Designing a minibinder against a bacterial thioredoxin-like protein

A phenylalanine on a loop marks this site on a bacterial thioredoxin-like fold domain-containing protein. Around it lie greasy helical surfaces, bordered by lysines. Every structure here is a model, and every change in binding is computed, not measured.

The target sequence is MTFGEGNKNVYVFVDLNCPACQHEFNFILKSAKSHQTKVTFIPVAFVKPKDSVDKAVALLSVIENKERQALLHRLIQNQPFSALITDSHTSNREGALALKANMTAFFEQPNPVTPYIVTLTERGYQRIGTTNRDTIEKIFVHSIPSASSMKQSEARDIQQR

The 63-residue starting binder is MDSVKDLIKFIIEKMDKKEKEFEKNGEGKENPEIYKAFKKMWKEFKKDVLSDDDYKELIKDYI

This is the structural model for those sequences.
């Protein structure tokens, strides 16, 4: 799920039931907007695992980015979602495969705790789990642009590895 | 076909492996706040799985 505009990219691993993720979600969105940065949320599932798996699979099964954005907003604010699979979704199989890839990428990161933030800086990729708003703001300040094909490869590599 | 049970089993294996990495590699000593947060997360995960009769067998060997 990608929000915002610009030539910089920040990636955030989130669990939809993680209290820290829920608390910082709007601050992360505001920070991305203030720094003209695209932010991509990467769902993982381990807090209330049955519920987080259902939410993550439902979200990852949605094809359209605007629909994914709206669903993410509802899910991370713990809105009721008894019917999350709609006509707009792909099969649950594709969402489940995406979740497994996200979980693999997440646990390959150093010190993986959510929210977990990944971005390119002048010193290379910064990878950090944090709830500190000053640290989050500094991540957006130090993020730099990368080539679109490189960004796509890096996002897939994070999810795969 | 991946069921919710299959996904939870996959996640259990990943969390168990990561816990052992924290302990084996000394990462818990270098990052005590992060290790504490992971342990709390893992404990709550186990509690949630144990509370469901359909799922509790998935976690029994990890208690």

The binder's first helix lies along the target's Val53, Ala96, Lys100, Met103 and Phe107, while its second meets Phe46 and Pro49. Each candidate is made from the best design so far and compared with it, beginning with the starting binder.

What happens with alanine in place of the binder's Leu7 and aspartate in place of Phe22? On the first helix, Leu7 rests on the target's Val53, Ala96 and Lys100, while Phe22 only grazes Asn111 and Pro112. Predicted affinity falls sharply, and no reliable binding arrangement emerges. Both edits remove hydrophobic bulk, but their effects cannot be separated.

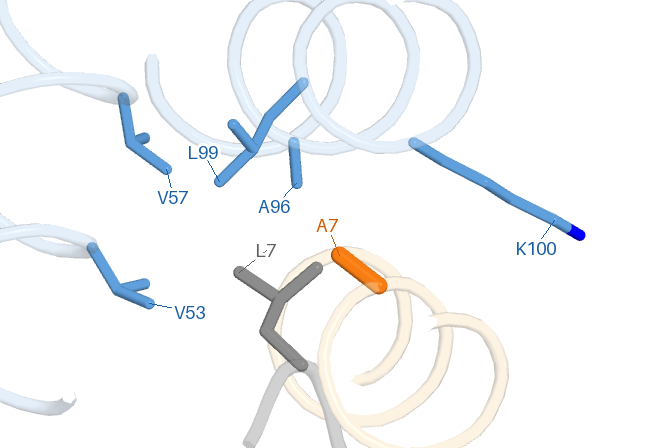
Alanine in place of Leu7 near the target's Val53, Ala96 and Lys100, with the old side chain gray, the new one orange and target residues blue. Each close-up shows one of several predicted models, with close polar atoms joined by dashes; a bond that most other predictions lack is treated as absent in the text.

How does histidine fare in place of Asn31, a binder loop residue that brushes the target's Asn111? The edit is predicted to be harmless, with no clear gain, and is not kept. Histidine settles against Asn111, and the binder's Val49 against the target's Pro49, but these contacts apparently add little.

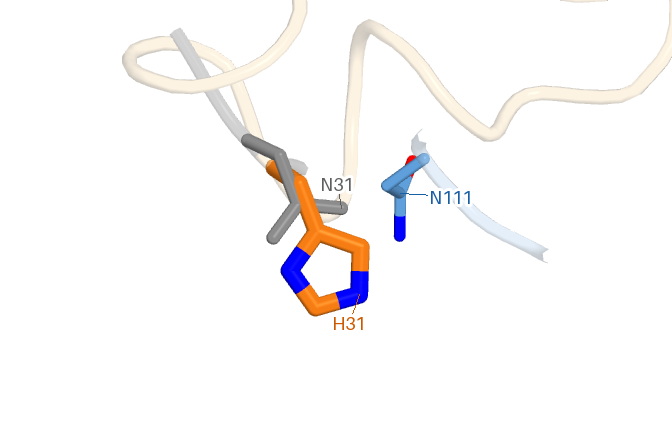
Histidine in place of Asn31, beside the target's Asn111.

What about asparagine in place of Asp52, which forms a salt bridge from a binder loop to the target's Lys50? This candidate ranks lower, and its placement on the target becomes uncertain. Asparagine is similar in size but neutral, so the lost charge is the likely cause.

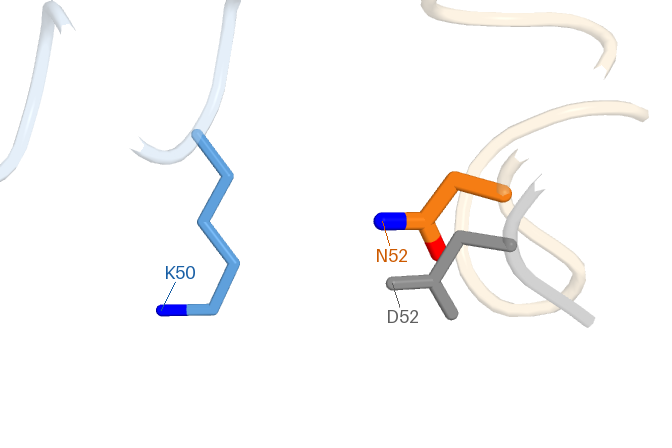
Asparagine in place of Asp52, beside the target's Lys50.

What does alanine do in place of the binder's Val49, a second-helix residue in faint contact with the target's Pro49? It is predicted to be harmful, leaving no dependable model of the complex. So light a contact hardly explains this, though valine may also support the binder's own core.

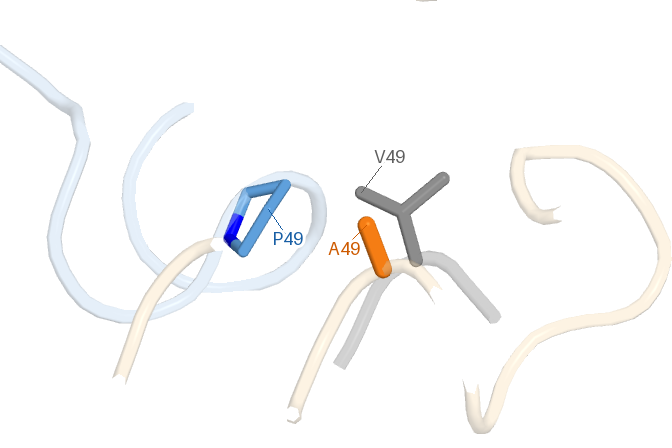
Alanine in place of the binder's Val49, beside the target's Pro49.

How does methionine compare in place of Ile11, which reaches from the binder's first helix to the target's Ala45 and Met103? The candidate is predicted to bind worse, and its contacts cannot be assigned with confidence. Both side chains are greasy, so this spot may prefer isoleucine's compact, branched shape.

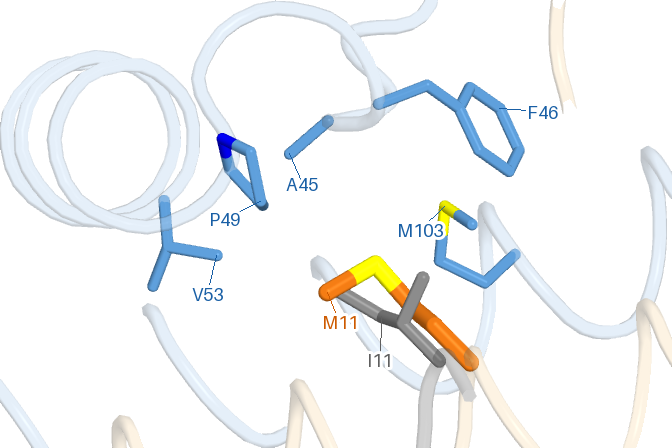
Methionine in place of Ile11, among the target's Ala45, Phe46 and Met103.

What follows from threonine in place of Ile34 and phenylalanine in place of Met41? These residues of the binder's second helix touch the target's Asn111 and Phe46, respectively. The pair ranks lower, with no trustworthy fit. Threonine offers less greasy surface and phenylalanine is stiffer than methionine, so either could be responsible.

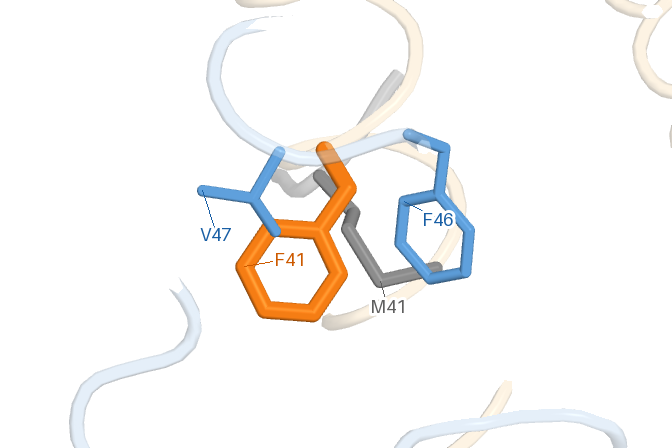
Phenylalanine in place of Met41, near the target's Phe46 and Val47.

And tyrosine in place of both Phe10 and Ile34? Phe10, on the binder's first helix, lies against the target's Lys100, and Ile34 against Asn111. Predicted affinity is about unchanged, and neither edit is kept. The tyrosines preserve those contacts, and Tyr10 adds a hydrogen bond to the target's Thr104. The binder's Asn31 also meets Asn111 and its Asp48 hydrogen-bonds to the backbone of the target's Lys48, but its Ile11 leaves Ala45. Gains and losses may cancel.

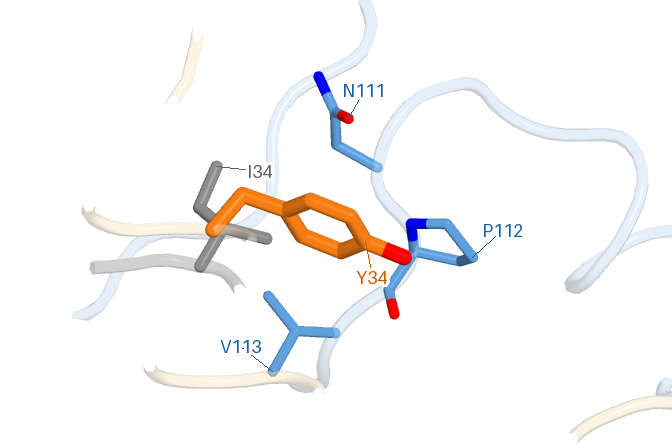
Tyrosine in place of Ile34, near the target's Asn111, Pro112 and Val113.

What comes of isoleucine in place of Phe45, whose ring extends from the binder's second helix to the target's Phe46 and Pro49? Predicted affinity falls, and the model no longer places the binder reliably. A flat ring stacks well on both phenylalanine and proline, which isoleucine probably cannot match.

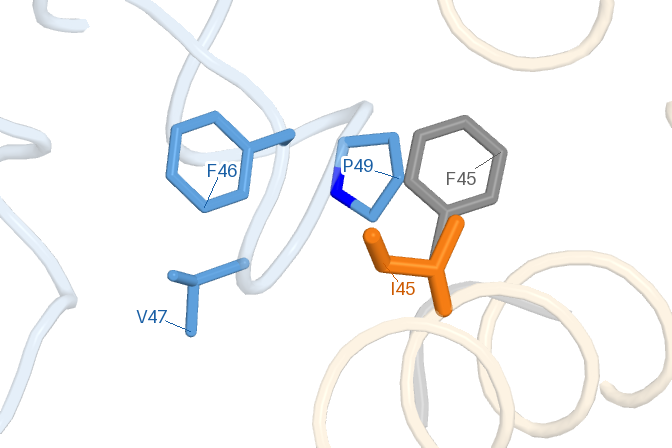
Isoleucine in place of Phe45, near the target's Phe46, Val47 and Pro49.

What if tyrosine stands in place of both Phe10 and Ile11, the binder residues that cover the target's Lys100 and its Ala45 and Met103, respectively? The candidate ranks lower and has no well-defined position on the target. Since Tyr10 is tolerated in another pairing, suspicion falls on Tyr11, which may be too bulky, though it is not tested alone.

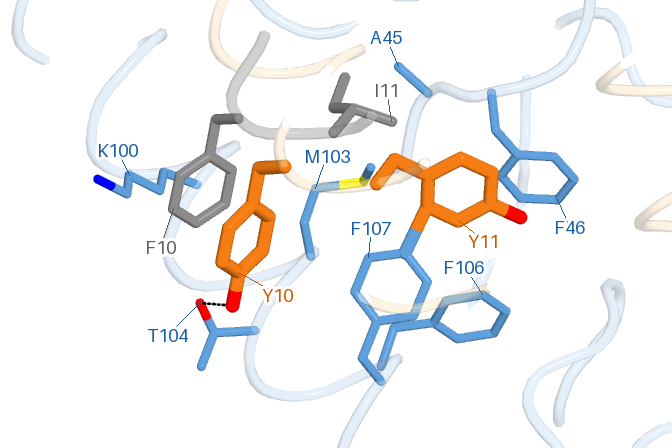
Tyrosines in place of Ile11 and Phe10, near the target's Ala45, Lys100, Met103 and Phe107.

How does lysine do in place of Asp52, the binder's salt-bridge partner for the target's Lys50? The edit is predicted to be harmful, and the docking is left in doubt. Like asparagine, lysine removes the negative charge, which suggests that the acid matters in the starting design.

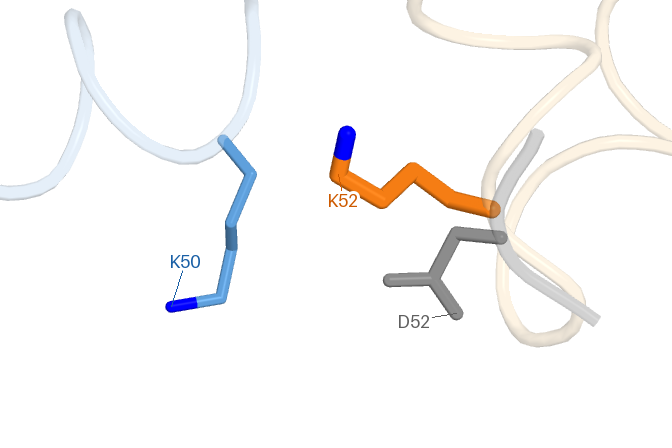
Lysine in place of Asp52, beside the target's Lys50.

What is the effect of asparagine in place of Phe10 and proline in place of Glu27? The binder's Phe10 leans on the target's Lys100, while Glu27, in a loop, has no lasting target contact. This candidate ranks far lower, without a credible complex. Asparagine may cover the lysine's hydrocarbon stem poorly, and proline may distort the loop.

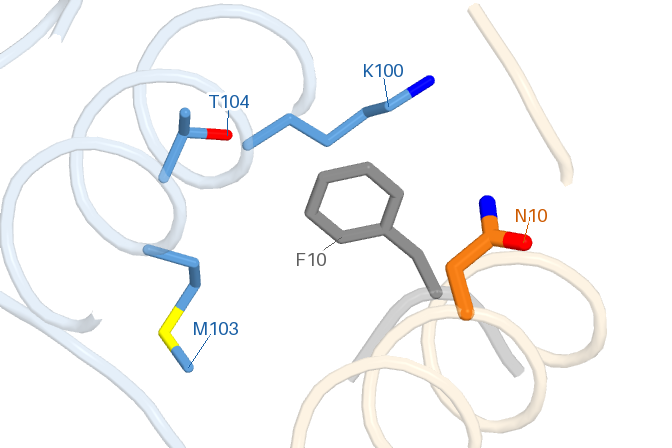
Asparagine in place of Phe10, laid onto the earlier design's pose near the target's Lys100, Met103 and Thr104.

What about threonine in place of Leu7 and glutamate in place of Phe10? Both binder residues touch the target's Lys100, and Leu7 also reaches Val53 and Ala96. The candidate is predicted to bind worse, with its arrangement unresolved. Glutamate could in principle pair with the lysine, but the two edits together probably give up too much greasy surface.

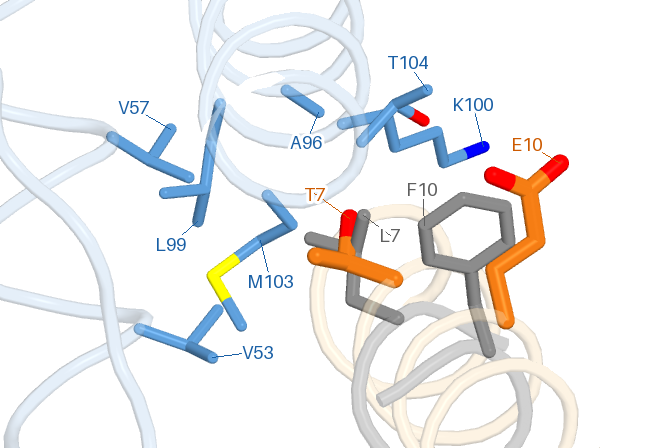
Threonine in place of Leu7 and glutamate in place of Phe10, near the target's Val53, Ala96 and Lys100.

What results from threonine in place of Val4 and glutamate in place of Asp48? Val4, early in the binder's first helix, touches the target's Val53, while Asp48, on the second, touches the target's Lys48 and Pro49. Predicted affinity rises sharply, and this becomes the best design so far, with both edits carried forward. Thr4 keeps Val53, adds Lys50 and hydrogen-bonds to the target's Asp54, while Glu48 retains only Pro49. Elsewhere, the binder's Lys14 meets Thr104, its Phe38 meets Phe107, and its Lys18 hydrogen-bonds to the backbone of Gln109. Threonine, shaped like valine but bearing a hydroxyl, plausibly suits this partly polar spot, though neither edit can be credited alone.

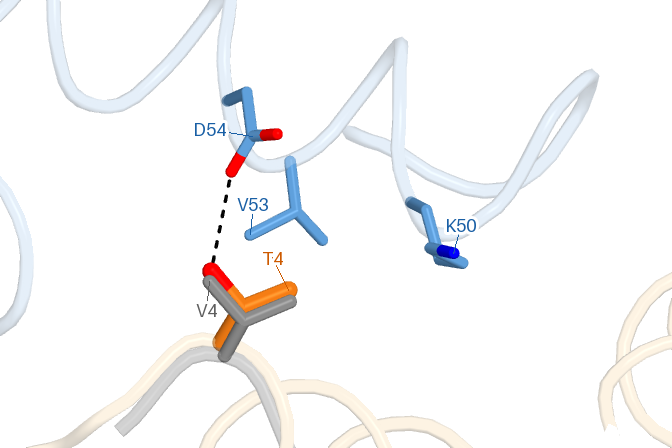
Threonine in place of Val4, near the target's Lys50, Val53 and Asp54.

How does leucine fare in place of Phe38, on the binder's second helix, which now lies against the target's Phe107? It ranks lower. Leucine touches Pro112 and Val113 instead, while the binder's Trp42 meets Phe107 and its Met15 meets Phe46. These contacts apparently do not make up for the ring, which may also brace the binder itself.

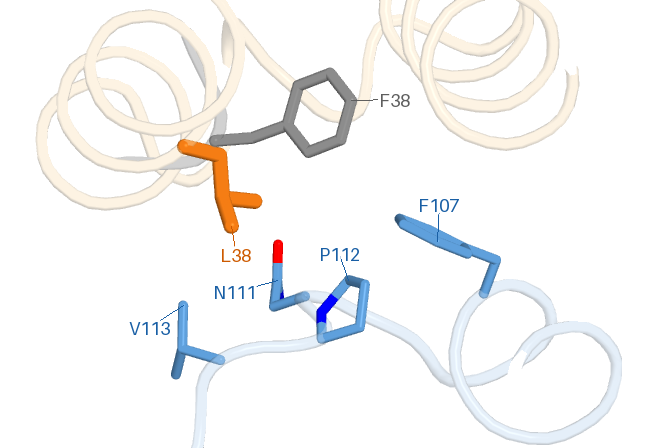
Leucine in place of Phe38, near the target's Phe107, Pro112 and Val113.

What does glutamate do in place of Asp2, whose salt bridge links the binder's opening loop to the target's Lys100? The candidate ranks about level and is set aside. Glu2 rests on Ala96 without forming the bridge, which suggests that this ion pair is dispensable or readily compensated.

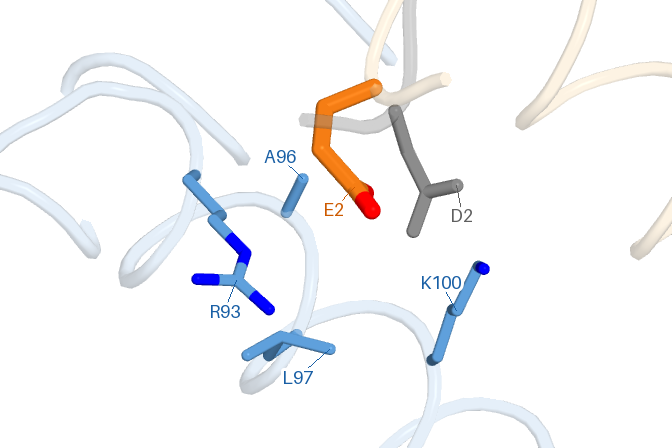
Glutamate in place of Asp2, near the target's Arg93, Ala96 and Lys100.

And tryptophan in place of Phe10, with phenylalanine in place of Met41? The binder's Phe10 touches the target's Lys100, and Met41 now touches Phe46 and Phe107. The candidate is predicted to bind far worse. Trp10 adds Met103, Phe41 trades Phe107 for Val113, and the binder's Met15 reaches Phe46. However, its Ile11, Lys14 and Lys18 lose their packing on Ala45, Thr104 and Phe107, respectively. The added bulk may unseat the first helix, but the edits' shares are unknown.

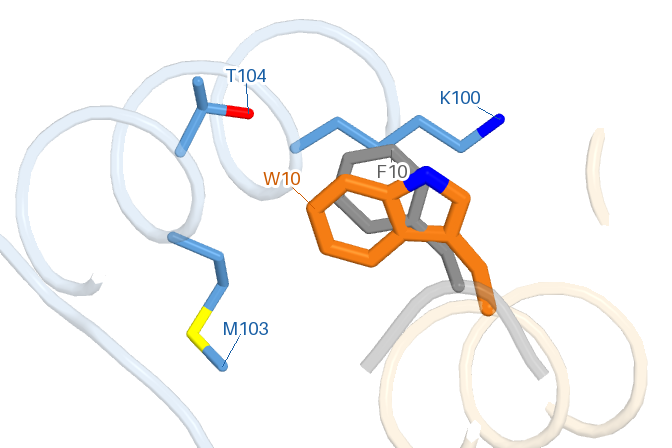
Tryptophan in place of Phe10, near the target's Lys100, Met103 and Thr104.

What happens with arginine in place of Tyr55, a binder loop residue lying along the target's Lys50? Predicted affinity falls steeply, and no convincing fit is found. A ring can shelter the lysine's stem and attract its charge, whereas arginine probably repels it.

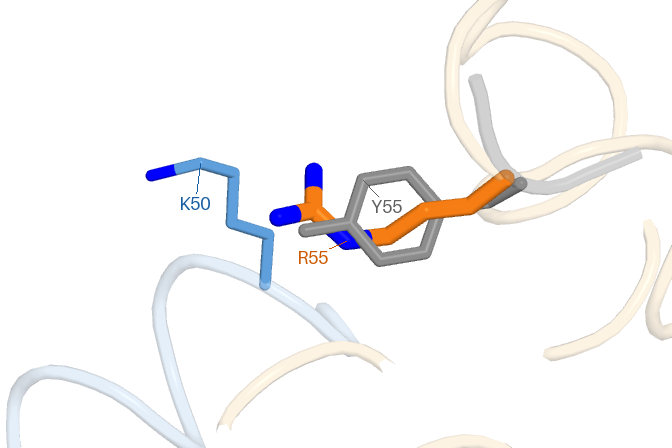
Arginine in place of Tyr55, beside the target's Lys50.

What about phenylalanine in place of Met15, which reaches from the binder's first helix to the target's Phe107? The edit is predicted to be very helpful and is carried forward into a new best design so far. Phe15 touches both Phe46 and Phe107, although the binder's Phe38 leaves Phe107. One rigid ring spanning the two target rings is the likely advantage.

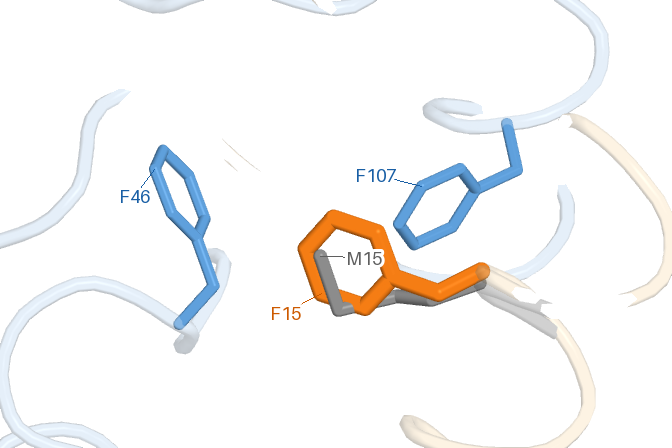
Phenylalanine in place of Met15, near the target's Phe46 and Phe107.

How does leucine compare in place of the binder's Phe10, against the target's Lys100? This candidate ranks far lower and is not kept. Leucine still touches Lys100, and the binder's Leu7 and Met41 gain Leu99 and Val113, respectively. However, its Asp2 loses the salt bridge, and its Thr4 loses both Lys50 and the hydrogen bond to Asp54. A ring of phenylalanine's size may help seat the start of the helix.

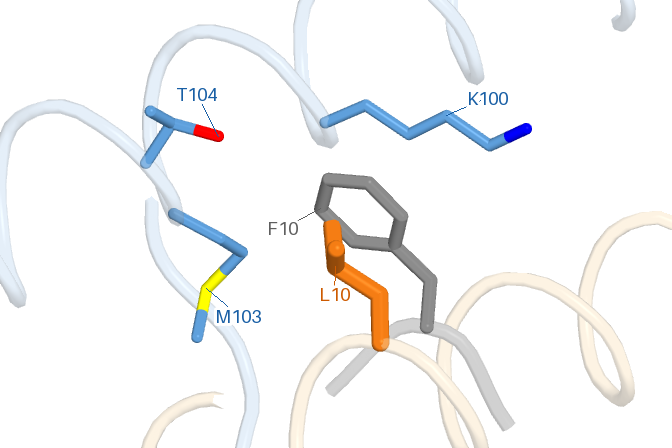
Leucine in place of Phe10, near the target's Lys100, Met103 and Thr104.

The best design overall carries threonine in place of Val4, phenylalanine in place of Met15 and glutamate in place of Asp48. It is predicted to bind far better than the starting binder, with a confidently modelled interface.

Its sequence is MDSTKDLIKFIIEKFDKKEKEFEKNGEGKENPEIYKAFKKMWKEFKKEVLSDDDYKELIKDYI

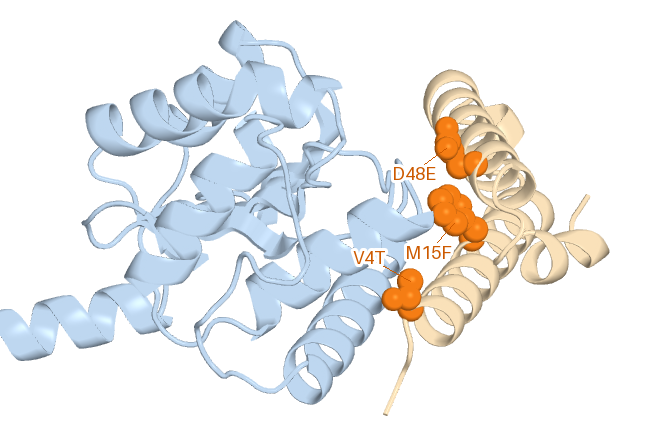
The whole final complex, with the target pale blue, the binder pale orange and side chains that differ from the start as orange spheres.

The predictions favor a binder that covers the target's Phe46, Pro49 and Phe107 with rings, using phenylalanine at binder positions 15 and 45. Along the first helix, they favor leucine at 7 against Val53 and Ala96, isoleucine at 11 against Ala45 and Met103, and a six-membered aromatic ring at 10 against Lys100. They also support keeping the binder's Phe38, Val49 and, less certainly, Met41.

Near the target's Lys50 and Asp54, the models favor tyrosine at 55 and threonine at 4, the latter tested only together with glutamate at 48. Aspartate at 52 is preferred in the starting design, although its salt bridge is absent from the final model. Positions 2 and 31 appear more forgiving. The predictions argue against positive charge facing Lys50, small or polar replacements for the greasy residues at 7 and 10, and extra bulk at 11 or 41, though several of these warnings rest on paired edits.